Nanobody design against toxin Rv0910/MT0934

The binder covers a surface of the Actinomycetes toxin Rv0910/MT0934 formed mostly by beta strands, where small polar side chains lie among lysines and an arginine.

Target sequence: MAKLKVSADVPISPEQAWTHTSDLAGLDKWLTMHEAWRGEVPTELTPGTTLVGVATVKGLRNRVTWTVQTAEPPNRLVLKGSGKGGTKFTLGLLVAPTGTGSQVSVDLELGGAPLFGPIGAGVAKAVRGDIERSLEKFVALYG

Starting nanobody: EVQLVESGGGVVQPGGSLRLSCVASRIDISDNVMAWYRQTPGNQRDWLATIQTDGDTLYADSVKGRFTVSRDNAKNTVYLQMNSLRPEDTALYYCRDDDDGYWGQGTLVTVSS

Numbering is sequential along each chain, with no antibody scheme. Structures and binding changes alike are computed predictions, not measurements.

At the start, the binder's CDR2 lies over target T67, Q69, K80, S82 and K88, and CDR3 meets target T50, R63, T65 and K84. In CDR1, D31 reaches target K84 and V33 rests on target T65, while framework W47 covers target P47 and G48. Each mutant applies its swaps to the running best, initially this design.

Mutant 1. Relative to the running best, D56Q with D100E makes the predicted interaction much weaker. No reliable pose emerges. Q56 lacks the charge that pairs D56 with target K80 and K88, while E100 lengthens the acid facing target R63. Either could upset the salt bridges.

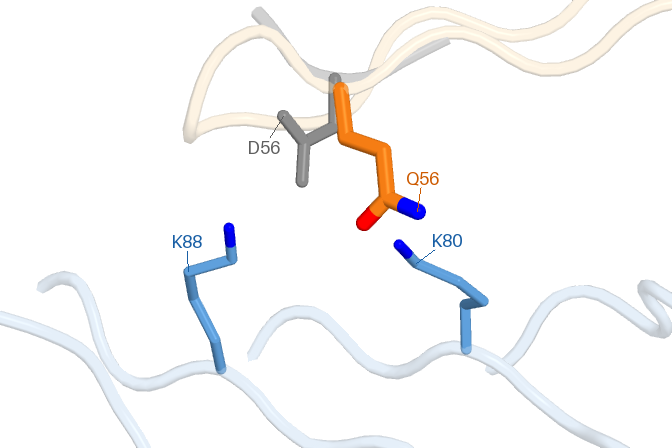
D56Q overlaid on the earlier pose near target K80 and K88, with the old side chain gray, the new one orange and target residues blue. Only one of the repeated predictions is pictured each time, with dashes for its possible hydrogen bonds; only those that persist from model to model count as bonds in the text.

Mutant 2. With D31N and D98G applied, binding is presumably reduced. D31 has a backbone hydrogen bond to target K84, but N31 makes no lasting contact. D98 hydrogen-bonds to target T50 and lies against it, whereas glycine, lacking a side chain, only grazes target T50, V52 and T65. Binder T50 also leaves target T67, and D99 loses its salt bridge to target K84, suggesting wider loosening.

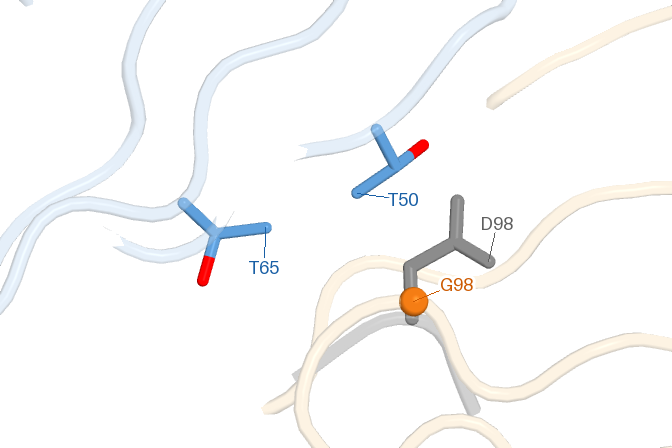
D98G beside target T50 and T65.

Mutant 3. Judged against the running best, D31R with D99E confers greatly diminished predicted binding. R31 may be repelled by target K84. E99 keeps its charge but may be too long to hold both target T65 and K84 as D99 does. Without a dependable pose, both ideas remain conjecture.

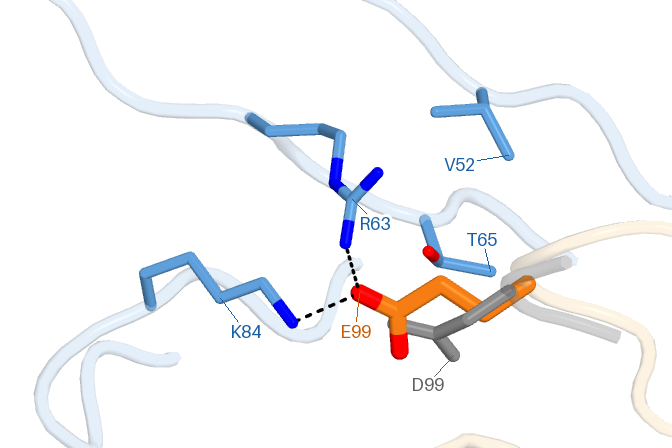
D99E among target V52, R63, T65 and K84.

Mutant 4. Here D56Q and D99Q are examined. Modelled binding is sharply diminished, and the placement is uncertain. Glutamine can hydrogen-bond but cannot replace the salt bridges from D56 to target K80 and K88, or from D99 to target K84. The lost negative charge is a plausible cause.

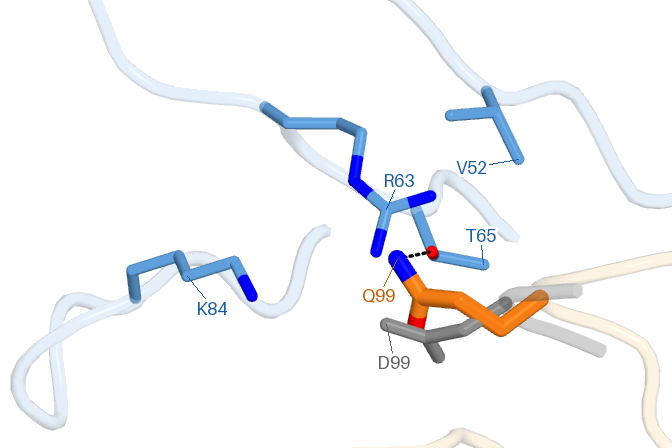
D99Q among target V52, R63, T65 and K84.

Mutant 5. Next to the running best, the D54V, D56F variant is predicted to bind far worse. It finds no convincing pose. Both CDR2 aspartates pair with target K88, and D56 also with target K80, so hydrophobic replacements probably leave these lysines without charged partners.

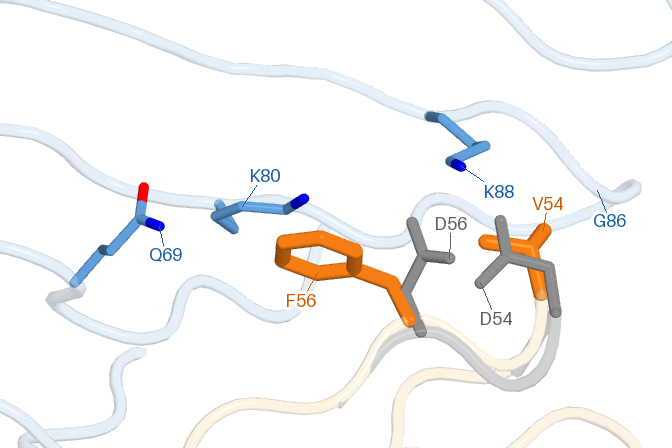
D54V and D56F overlaid on the earlier pose near target Q69, K80 and K88.

Mutant 6. Relative to the running best, T50F with D54N makes the modelled interaction far weaker. Phenylalanine may crowd the spot where binder T50 rests on target T67. N54 keeps aspartate's shape but not its charge toward target K88. The structure is too uncertain to separate these effects.

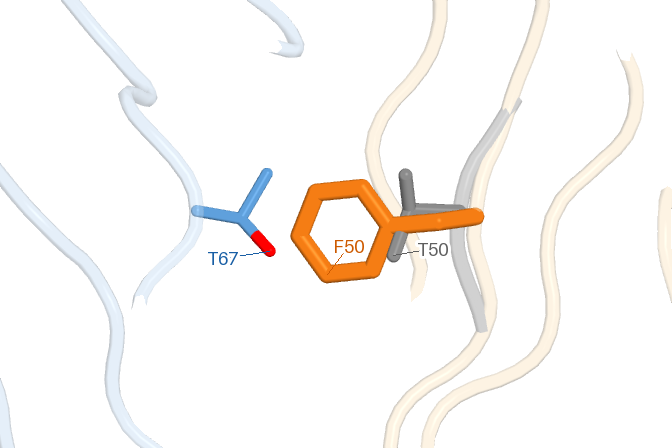
T50F overlaid on the earlier pose beside target T67.

Mutant 7. With D31Y and L58S applied, binding is presumably much reduced. No clear pose results. Tyrosine adds bulk where the binder meets target K84, and serine removes most of the CDR2 leucine surface that covers target T67, Q69 and K80.

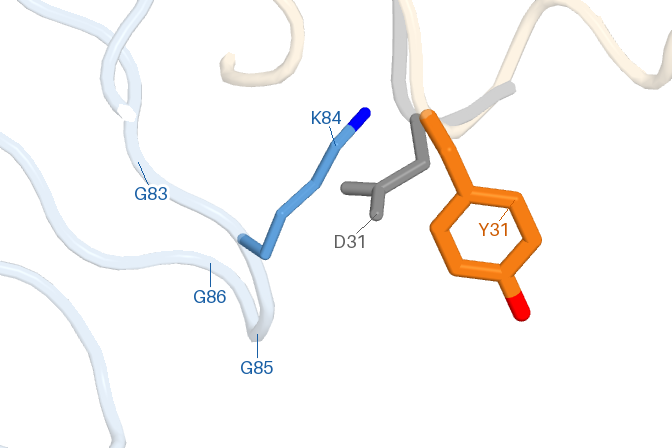
D31Y overlaid on the earlier pose near target G83, K84, G85 and G86.

Mutant 8. Judged against the running best, T50I with D99L confers a large loss of predicted binding. The binder has no settled placement. Isoleucine puts a bigger, nonpolar group by target T67, and leucine can supply neither D99's hydrogen bond to target T65 nor its salt bridge to target K84.

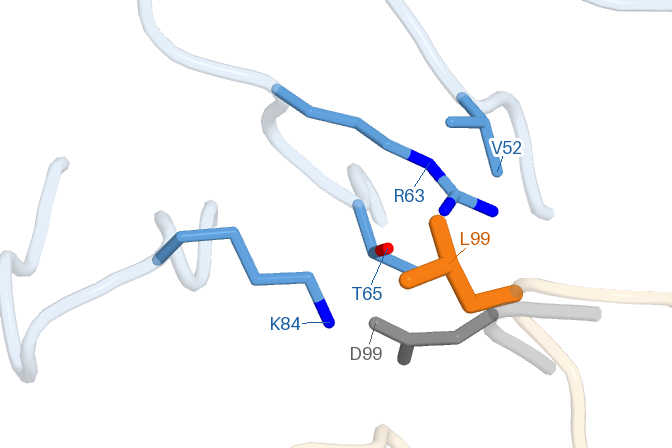
D99L overlaid on the earlier pose among target V52, R63, T65 and K84.

Mutant 9. Here L58G and D100L are examined. Predicted binding is greatly diminished, with no trustworthy pose. Glycine strips away the side chain lying across target T67, Q69 and K80, and leucine cannot form a salt bridge with target R63. Their separate costs are unknown.

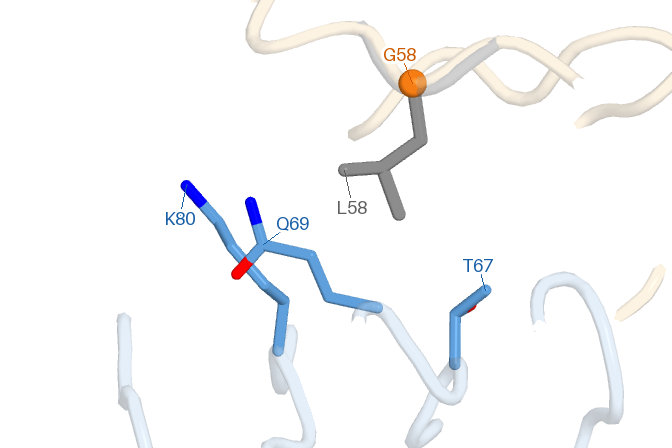
L58G overlaid on the earlier pose beside target T67, Q69 and K80.

Mutant 10. Next to the running best, the Q52E, D98N variant is predicted to bind better. E52 keeps glutamine's hydrogen bond to target S82, adds one to target T67 and settles against target K80. N98 holds target T50 just as aspartate does, although binder T50 and L58 lose their packing against target T67. The new CDR2 contacts may help, but neither swap is tested alone. Both enter the running best.

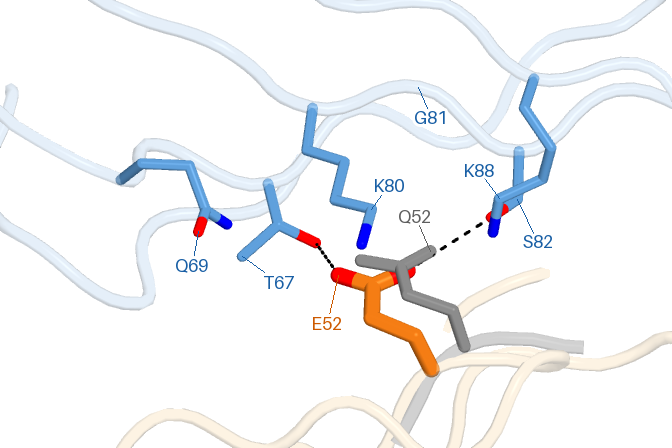
Q52E beside target T67, K80 and S82.

Mutant 11. Relative to the new running best, L58Q with N98D makes the predicted interaction much weaker. No firm pose appears. Glutamine replaces the leucine resting on target Q69 with a polar group. Aspartate at 98 bonds to target T50 in the starting design, which casts suspicion on L58Q without isolating it.

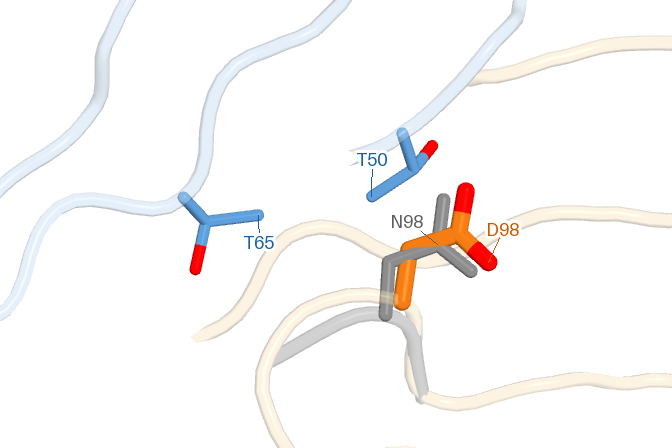
N98D overlaid on the earlier pose beside target T50 and T65.

Mutant 12. With D54T and L58F applied, binding is presumably far lower. The pose is unreliable. Threonine gives up the salt bridge to target K88, and phenylalanine, though hydrophobic like leucine, may fit poorly against target Q69.

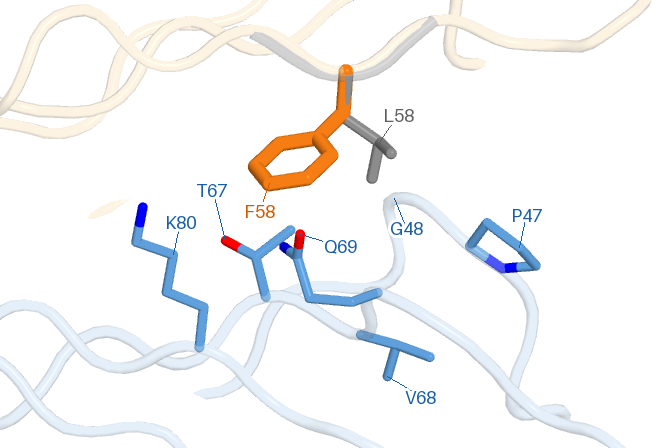
L58F overlaid on the earlier pose near target T67, Q69 and K80.

Mutant 13. Judged against the running best, T50L with L58Y confers severely diminished modelled binding. Binder T50 only brushes target T67, and L58 rests on target Q69. Enlarging both could overfill this area, though there is no credible pose to confirm it.

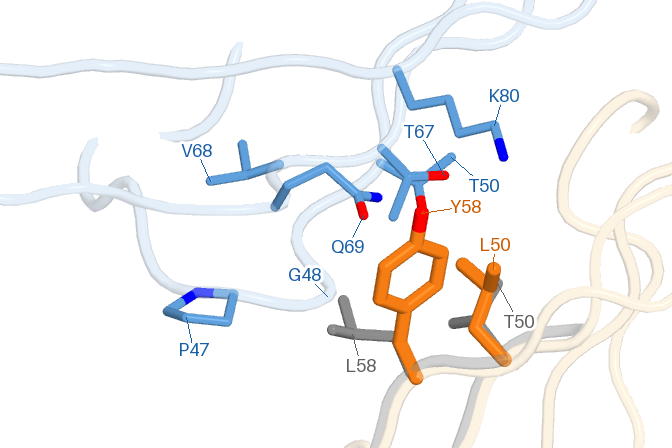
L58Y and T50L overlaid on the earlier pose near target G48, T67 and Q69.

Mutant 14. Here E52L and D100Y are examined. Predicted binding is enhanced. L52 gives up the hydrogen bonds to target T67 and S82 but stays against target K80, and L58 regains target T67. Y100 trades the salt bridge with target R63 for packing against it. Lysine and arginine have nonpolar stems, and arginine can stack with aromatic rings, so better surface fit may outweigh the lost polar bonds. Both swaps are carried forward and share the credit.

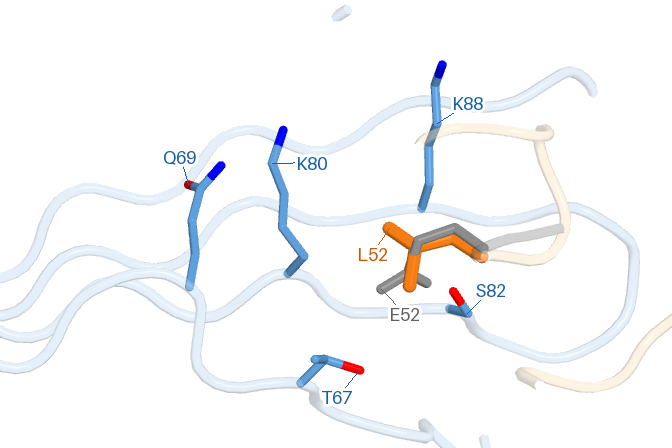
E52L beside target T67, K80 and S82.

Mutant 15. Next to the running best, the D54T, Y100W variant is expected to bind far worse. Its placement is unresolved. Threonine again removes the charge facing target K88, while tryptophan offers target R63 a larger ring system. With both changed, the result says little about tryptophan itself.

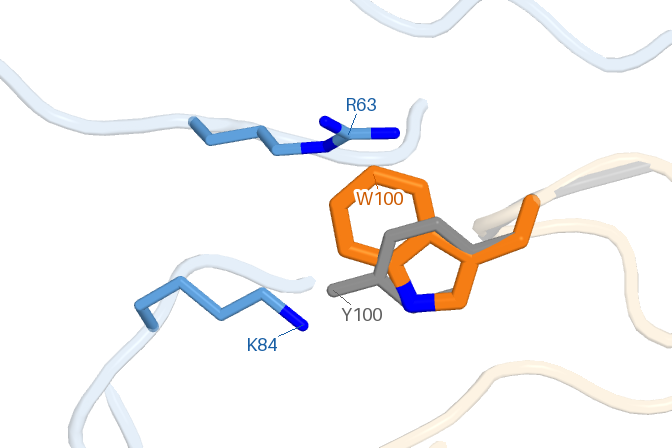
Y100W overlaid on the earlier pose beside target R63 and K84.

Mutant 16. Relative to the running best, D54T with D99F makes the computed interaction much weaker. No dependable pose is found. D99 has a backbone hydrogen bond to target R63, hydrogen-bonds and nestles against target T65, and pairs with target K84. Phenylalanine cannot make those polar side-chain bonds, and the bridge from D54 to target K88 is removed too.

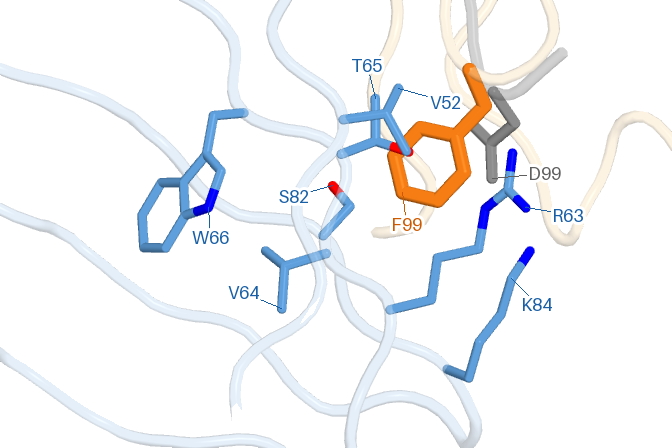
D99F overlaid on the earlier pose among target R63, T65 and K84.

The best design overall is mutant 14, which differs from the start by Q52L, D98N and D100Y. Its interface is modelled with confidence, and its predicted binding is far better than the starting design's.

Final sequence: EVQLVESGGGVVQPGGSLRLSCVASRIDISDNVMAWYRQTPGNQRDWLATILTDGDTLYADSVKGRFTVSRDNAKNTVYLQMNSLRPEDTALYYCRDNDYGYWGQGTLVTVSS

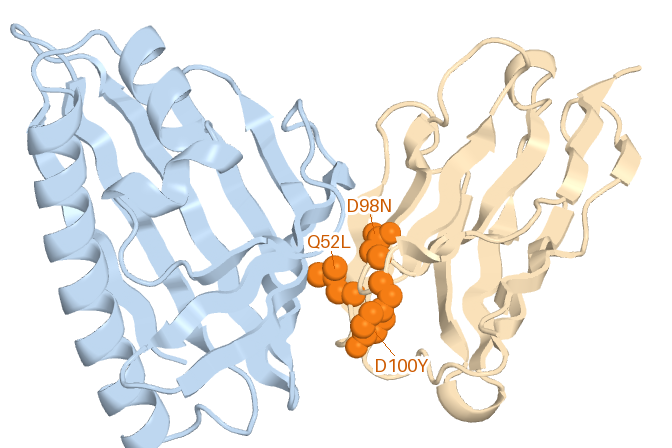
The final complex, with the target pale blue, the binder pale orange and the side chains changed from the start as orange spheres.

The predictions favor a binder that pairs some of this target's positive charges and packs against others. They keep short acids at binder positions 54 and 99, facing target K88 and K84, with D99 also bonding to target T65. They favor leucine at 52 against target K80 together with tyrosine at 100 against target R63. Position 58 suits leucine over target T67 and Q69, and position 98 a small polar side chain that hydrogen-bonds to target T50. Binder V33, W47 and T53 complete the interface against target T65, P47 with G48, and S82, respectively.

The predictions disfavor replacing D54, D99 or L58, enlarging binder T50, and putting glycine at 98. Mutants altering D31 or D56 also fare worse, though neither residue is a clear contact in the final model. Because every swap comes paired with another, these preferences are inferences from combinations.